Reading a nanobody interface on an A/B barrel protein

The starting design is a nanobody modelled against a helical face of a stress-response A/B barrel domain-containing protein from unclassified Acidobacteriota. All structures, and the effects of every mutation, come from computation rather than measurement.

Target sequence: MIRHIVLFNLKPDLEAADRDWLFGQIQGLGKIASARRLAINRLLDPREGWYKERISAEYGWALTMEFDDEDGLYAYQKDPQHVTVAAEIRKRVTNIKVVDFVNVTTFAG

Starting nanobody: QVQLQESGGGLEQPGGSLRLSCATSGVIFGFLATGWYRQAPGKQRELVATFATDGSTYYADFVEGRFTISRDNAKNTVYLQMNGLRPEDTAVYYCHAVYDSGRDYLFDDYWGQGTQVTVSS

Co-folded model of the target and the binder:
Amino acid sequence: MIRHIVLFNLKPDLEAADRDWLFGQIQGLGKIASARRLAINRLLDPREGWYKERISAEYGWALTMEFDDEDGLYAYQKDPQHVTVAAEIRKRVTNIKVVDFVNVTTFAG
Amino acid sequence: QVQLQESGGGLEQPGGSLRLSCATSGVIFGFLATGWYRQAPGKQRELVATFATDGSTYYADFVEGRFTISRDNAKNTVYLQMNGLRPEDTAVYYCHAVYDSGRDYLFDDYWGQGTQVTVSS
């Protein structure tokens, strides 16, 4: 299992309607068969000040999803819907960082 | 610079057909995806259909099998065949192409100027 994480910041002058439109486009990526558990996540504002001072606040948003393997990841990356939505994301963010993790162990919880 | 030129719009009756064309000035094979958006007055634009370099396609749900996207590599042209036209298909249709500049994870895009499609009620 590969965990795909896209950290991003929205442009500060982005209108709420345009943000909502973009997130609707991103939500549509969940129709791509290989992409599992697609989620848009907002940065937590920690209640505890001691914790807030110890964690990064560099990115305000994260798009997260899972793939069974690299074949699924590359099928997603090449998917025409994803390619098109990625171009729309580019116009609306100031910075982005993408990381892919390969799962080593999952502990029962 | 890549330029996209749409044509084939016009006025049509409900149930009728139109074929939109998007000619590119430049190498069309450099695009990751080429397709069509539409925008009706007072509405946000929406993705209609797109065609990836590997031949795979995407269609929005509202298309309902009525439209077909295709590509002619020899003419550097992408087509949208629109059948079963409805008044709600009335919009400006924009050709849109996505290009990988190699600069970062995200892609650049290009837009045409649009072609008007009007379906009478």

Residues are numbered sequentially along each chain, with no antibody numbering scheme. The binder's CDR1 and CDR2 rest on the target helix around Pro80, Gln81 and Val83, while its framework reaches the target's Ala17, Trp21, Lys31 and Thr84. CDR3 lies along the same helix as far as the target's Arg90 and Lys91 and extends to the neighbouring strands. Each candidate is built on the baseline, the best design so far, and compared with it. Mutations always refer to the binder.

Is Y58R+V98N+F107Q predicted to be at least as good as the baseline? No, it falls short. In the baseline, the binder's Tyr58 lies against the target's Pro80 and Gln81, its Val98 against Val83 and Ala87, and its Phe107 against Val83 and Ala86. The candidate cannot be placed reliably. Polar side chains probably suit this largely nonpolar surface poorly, though no single mutation can be blamed.

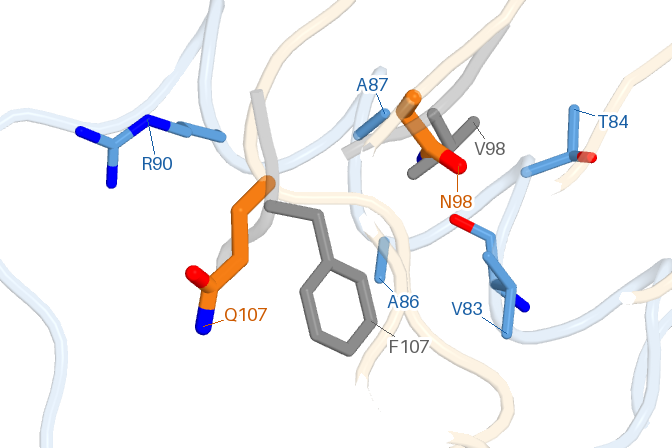
F107Q and V98N, laid onto the earlier pose near the target's Val83, Ala86 and Ala87, with old side chains gray, new ones orange and target residues blue. Each close-up shows one of several predicted models, with close polar atoms joined by dashes; a bond that most other predictions lack is treated as absent in the text.

Which way does predicted affinity move with F31L+F107P? Sharply upward, and this candidate becomes the baseline. Position 31 in CDR1 has no lasting target contact with either side chain. In CDR3, Pro107 sits on the target's Ala86 and Ala87, where phenylalanine covered Val83 and Ala86, and the binder's Thr50 gains a hydrogen bond to the target's Thr84. A compact proline may fit these small alanines and stiffen the loop, but its share of the gain is not isolated.

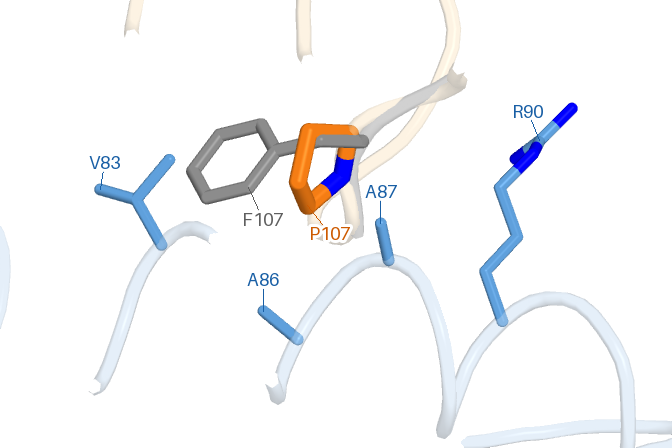
F107P beside the target's Val83, Ala86, Ala87 and Arg90.

Does D109S leave modelled binding intact? Yes, it improves it, and the mutation is kept. The binder's Asp109 touched the target's Ala87 and formed a salt bridge with Lys91, but sat close to the negative Glu88. Serine hydrogen-bonds to Lys91 without that charge. The binder's His96 now hydrogen-bonds to Glu88 and its Trp111 packs there too, although its Leu106 leaves the target's Ala86. Relieving the repulsion seems worth more than the salt bridge.

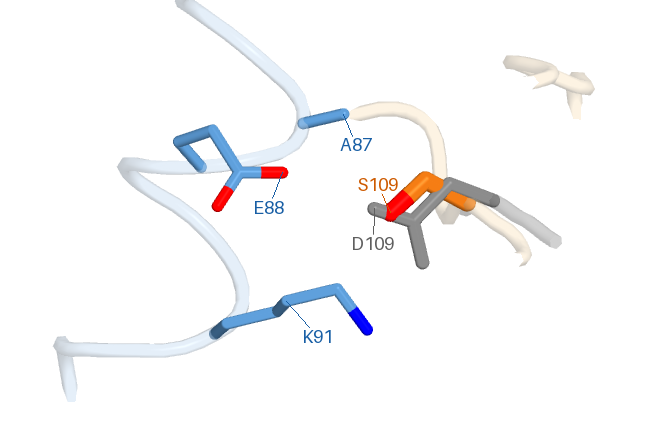
D109S beside the target's Ala87, Glu88 and Lys91.

Is Y58L+S109L tolerated without loss of predicted affinity? No, the loss is large. The binder gives up the aromatic ring on the target's Pro80 and Gln81 and the hydroxyl that bonded to Lys91, and the model finds no dependable pose. Leucine at 109 plausibly sits badly between charged neighbours, but either mutation could be responsible.

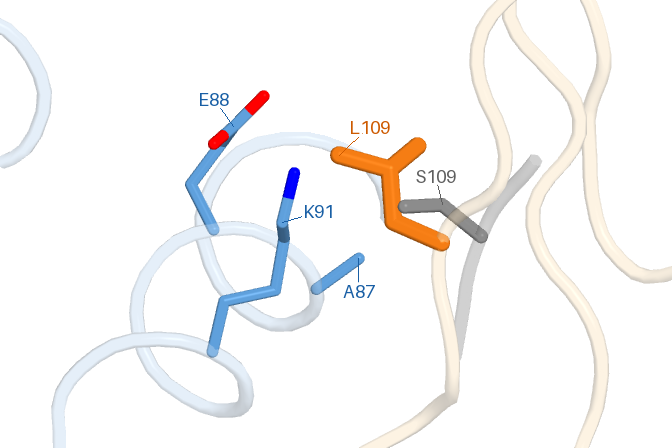
S109L near the target's Ala87, Glu88 and Lys91.

Briefly, what is Y99F+D104E+D108Y expected to do to binding? Impair it severely. Position 99 of the binder makes no regular target contact before or after. Glu104 keeps aspartate's salt bridge to the target's Arg90, though not its packing. Tyr108 still packs on Arg90 but trades salt bridges with Arg90 and Lys91 for hydrogen bonding to Arg90. These contacts alone cannot say which mutation causes the drop.

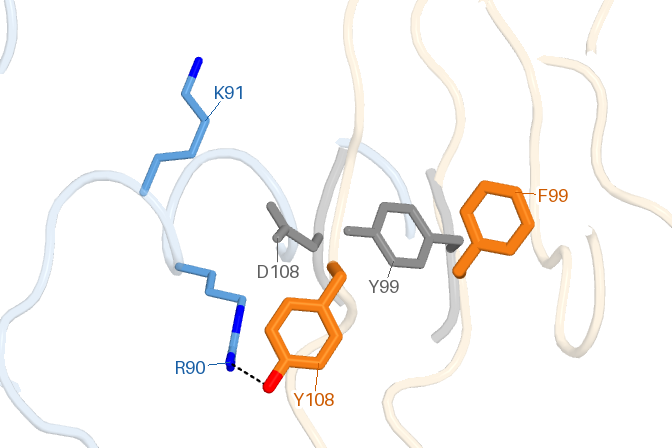
D108Y and Y99F, shown with the target's Arg90 and Lys91.

Is D108Y alone likely to hurt the interaction? No, the prediction stays about the same, and the baseline keeps Asp108. Tyrosine again packs on and hydrogen-bonds to the target's Arg90 in place of the salt bridges. Meanwhile the binder's Tyr105 gains a hydrogen bond to the target's His4 and packing on Gln77, and its Leu106 returns to Ala86, which may compensate. D108Y by itself therefore does not explain the previous loss.

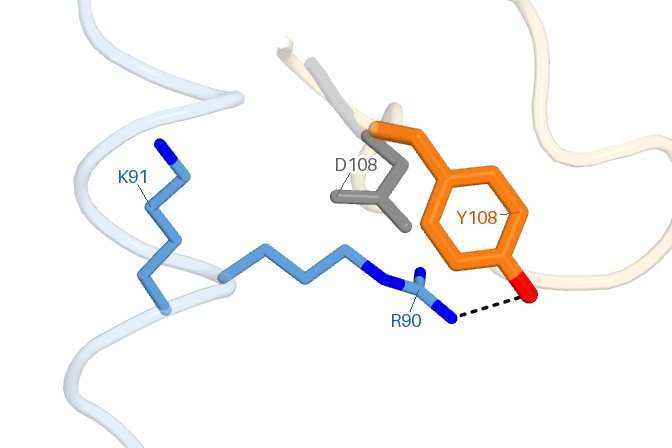
D108Y beside the target's Arg90 and Lys91.

Does F29S+S101A+D104E meet the baseline's standard for predicted binding? Yes, it surpasses it and becomes the new baseline. Position 29 of the binder stays clear of the target, Ala101 just grazes the target's Arg90, and Glu104 retains the salt bridge there. The binder's Tyr105 engages the target's His4 and Gln77 more fully and its Leu106 regains Ala86, while its Asp108 loses the bridge to Lys91. The credit cannot be divided. Since D104E is acceptable here, the loss with Y99F+D104E+D108Y may reflect Y99F or the combination.

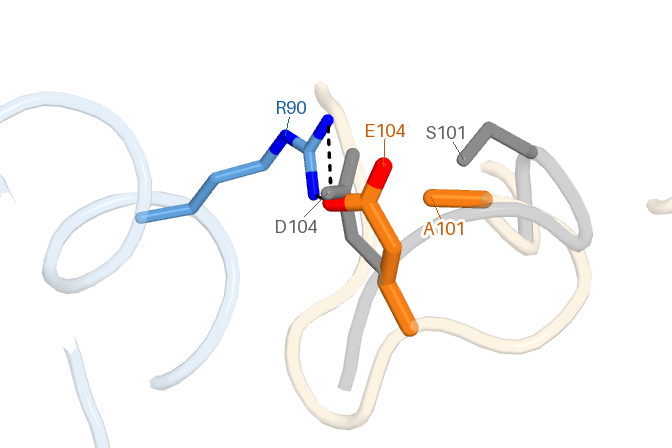
D104E and S101A beside the target's Arg90.

In which direction does computed affinity go with A52M+V98L+E104L? Steeply downward, with no trustworthy pose. The binder's Ala52 rested on the target's Pro80, its Val98 on Val83 and Ala87, and its Glu104 paired with Arg90. Larger side chains at 52 and 98 may crowd the helix, and leucine at 104 cannot form a salt bridge. Any of these could contribute.

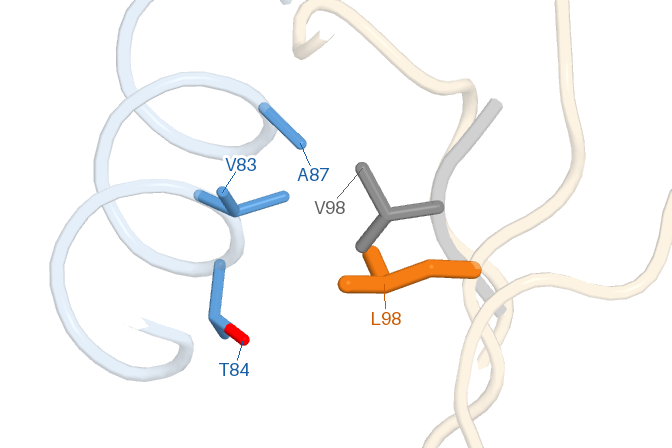
V98L near the target's Val83, Thr84 and Ala87.

Does predicted binding survive A33P+S56V+Y105H intact? No, it is badly impaired, and the binder has no well-defined placement. In the baseline, its Ala33 only brushes the target's Val83 and Thr84, and its Ser56 touches Pro80. Its Tyr105 hydrogen-bonds to the target's His4 and Gln77 and packs on the target's Gln77 and Val98. The shorter histidine may not span these partners, but proline at 33 could also distort the backbone, and valine at 56 is not tested separately.

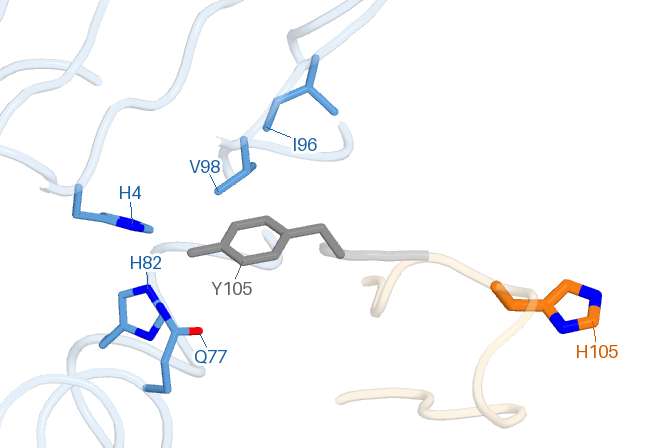
Y105H, laid onto the earlier pose near the target's His4, Gln77, His82, Ile96 and Val98.

Can the binder take Y58R alone with no cost in predicted affinity? No, affinity is lost. Arginine keeps the packing on the target's Pro80 and Gln81 and adds a salt bridge to Asp79. However, the binder's Tyr37, Leu47 and Thr50 all lose their hold on the target's Thr84. New contacts appear, including the binder's Val98 on Thr84, but the shifted fit apparently costs more than they and the salt bridge return.

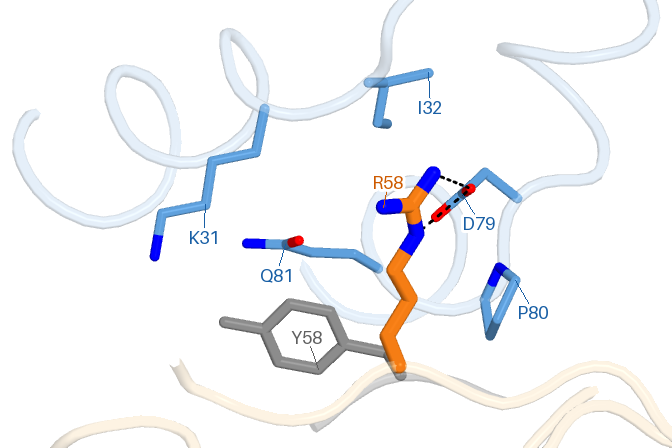
Y58R beside the target's Asp79, Pro80 and Gln81.

In short, how does S109D affect modelled binding? It impairs it. In this baseline, the binder's Ser109 hydrogen-bonds to both Glu88 and Lys91 of the target. Aspartate restores the Lys91 salt bridge but again puts a negative charge beside Glu88. The binder's His96 and Trp111 let go of that glutamate, and its Asp108 stops packing on the target's Arg90. This mirrors D109S and strengthens the case for charge repulsion.

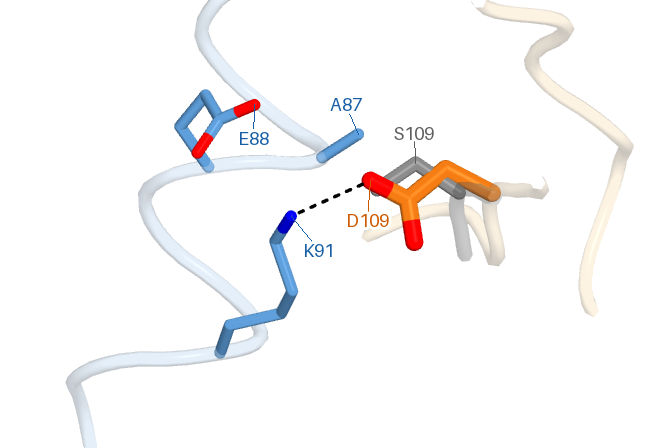
S109D beside the target's Ala87, Glu88 and Lys91.

Would A101T be expected to harm the interaction? No, it probably stays much the same, and Ala101 is retained. Threonine, like alanine, only skims the target's Arg90, which suggests a peripheral position with some room. The binder's Ser109 loses its hydrogen bond to the target's Glu88 at no clear cost.

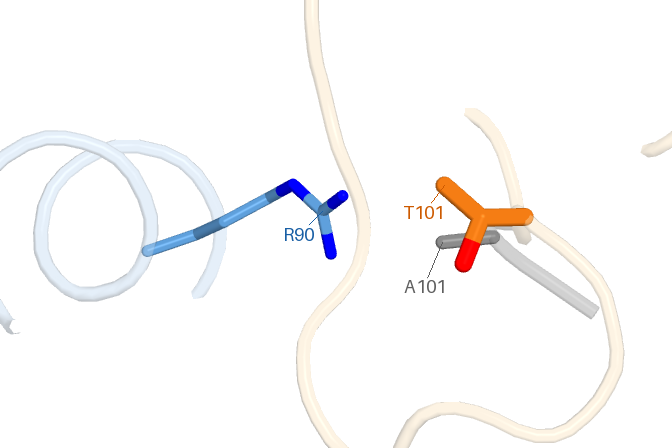
A101T near the target's Arg90.

Does L106I at least match the baseline's predicted affinity? No, it falls far short. The binder's Leu106 nestles among the target's Ala86, Ile89, Arg90 and Ile96, and its backbone hydrogen-bonds to Arg90. Isoleucine keeps only the packing on Arg90. The binder's Glu104 also loses its salt bridge, and its Tyr105 its hydrogen bonds to the target's His4 and Gln77. The two side chains are isomers, so shape is the likely cause: branching closer to the backbone seems to unseat this whole stretch of CDR3.

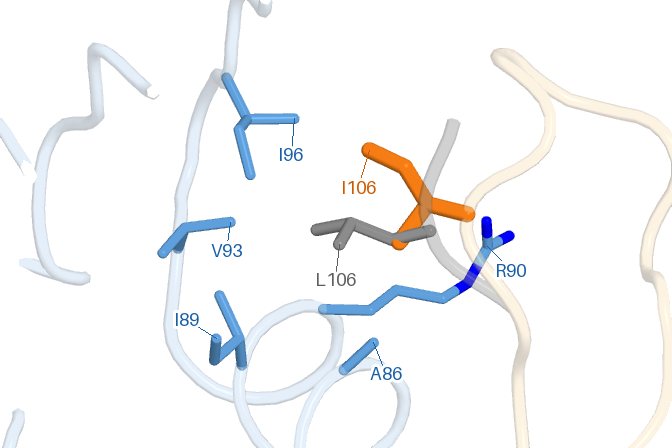
L106I near the target's Ala86, Ile89, Arg90, Val93 and Ile96.

Where does A52L+Y58L take predicted affinity? Downward. Both leucines reach the target's Pro80, and Leu58 still touches Gln81, so the local partners are unchanged. Farther off, the binder's Leu32 leaves the target's Val83 and its Tyr37 leaves Trp21 and Thr84. Its Thr50 and Val98 gain packing on Thr84, and its Ser109 a backbone hydrogen bond to the target's Lys91. The altered CDR2 may seat the binder less well, though neither mutation is isolated.

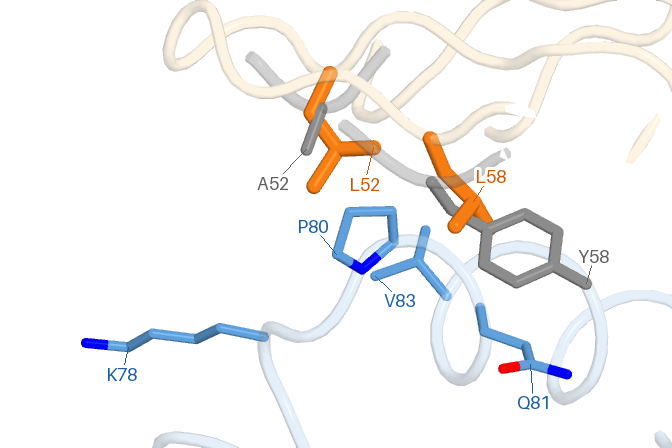
Y58L and A52L near the target's Lys78, Pro80, Gln81 and Val83.

Does S56T+L106R+D108E preserve computed binding? No, it weakens it. The binder's Thr56 stays on the target's Pro80, but Arg106 and Glu108 make no lasting contact where leucine and aspartate both engaged the target's Arg90. The binder's Glu104 salt bridge goes too, along with its contacts from Gln44 to the target's Ala17 and from Val98 to Val83, while its Ala33 and Pro107 gain some packing. Arginine probably suits a hydrophobic site beside another arginine poorly, although the other mutations may contribute.

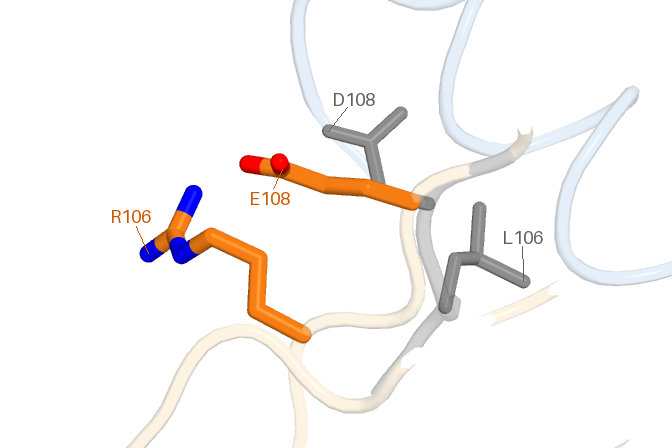
L106R and D108E, with the old binder laid onto the new pose and no target residue near enough to draw.

Is L106V+S109A tolerated, as far as predicted affinity goes? No, it drops heavily. The binder's Val106 holds none of leucine's contacts, and Ala109 merely brushes the target's Ala87, Glu88 and Lys91, with no hydroxyl to offer. The binder's His96 gains packing on Glu88, but its Val98, Glu104 and Tyr105 lose links to the target's Val83, Arg90 and His4, respectively. The resemblance to L106I points toward the short, branched valine, though S109A may add to the loss.

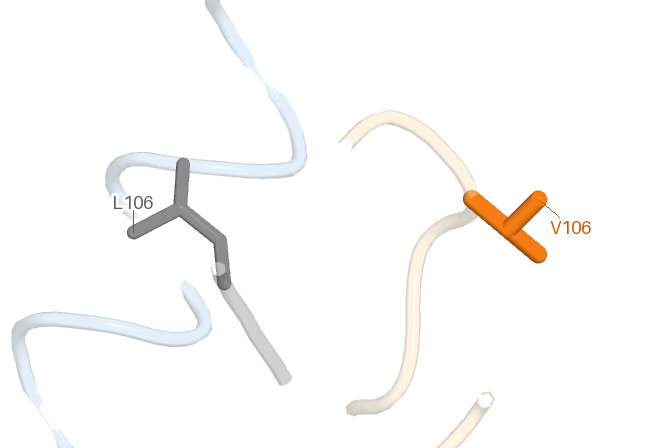
L106V, with the old binder laid onto the new pose and no target residue within drawing range.

The best design overall carries F29S+F31L+S101A+D104E+F107P+D109S. It is predicted to bind far better than the starting design, and its interface is modelled with confidence.

Final nanobody: QVQLQESGGGLEQPGGSLRLSCATSGVISGLLATGWYRQAPGKQRELVATFATDGSTYYADFVEGRFTISRDNAKNTVYLQMNGLRPEDTAVYYCHAVYDAGREYLPDSYWGQGTQVTVSS

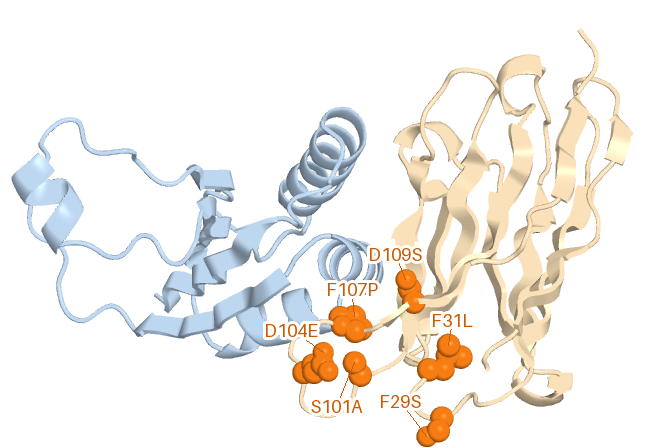
The final complex, with the target pale blue, the binder pale orange and side chains that differ from the start as orange spheres.

The predictions favor a binder whose CDR3 fits closely along the target helix. They call for leucine at 106 in the site formed by the target's Ala86, Ile89, Arg90 and Ile96, and for a small, neutral hydrogen-bonding residue such as serine at 109, between the target's Glu88 and Lys91. With less direct evidence, they support tyrosine at 105 reaching the target's His4 and Gln77, compact proline at 107 and valine at 98 over the nonpolar helix face, and an acid at 104 facing Arg90. Position 108 accepts aspartate or tyrosine, and 101 alanine or threonine.

Outside CDR3, the predictions favor tyrosine at 58 and a small residue at 52 over the target's Pro80, with the binder's Tyr37, Leu47 and Thr50 held against the target's Thr84. They disfavor a negative charge at 109, a beta-branched or charged residue at 106, and arginine at 58. On this target, an added salt bridge is not predicted to help when it comes at the expense of the surrounding fit.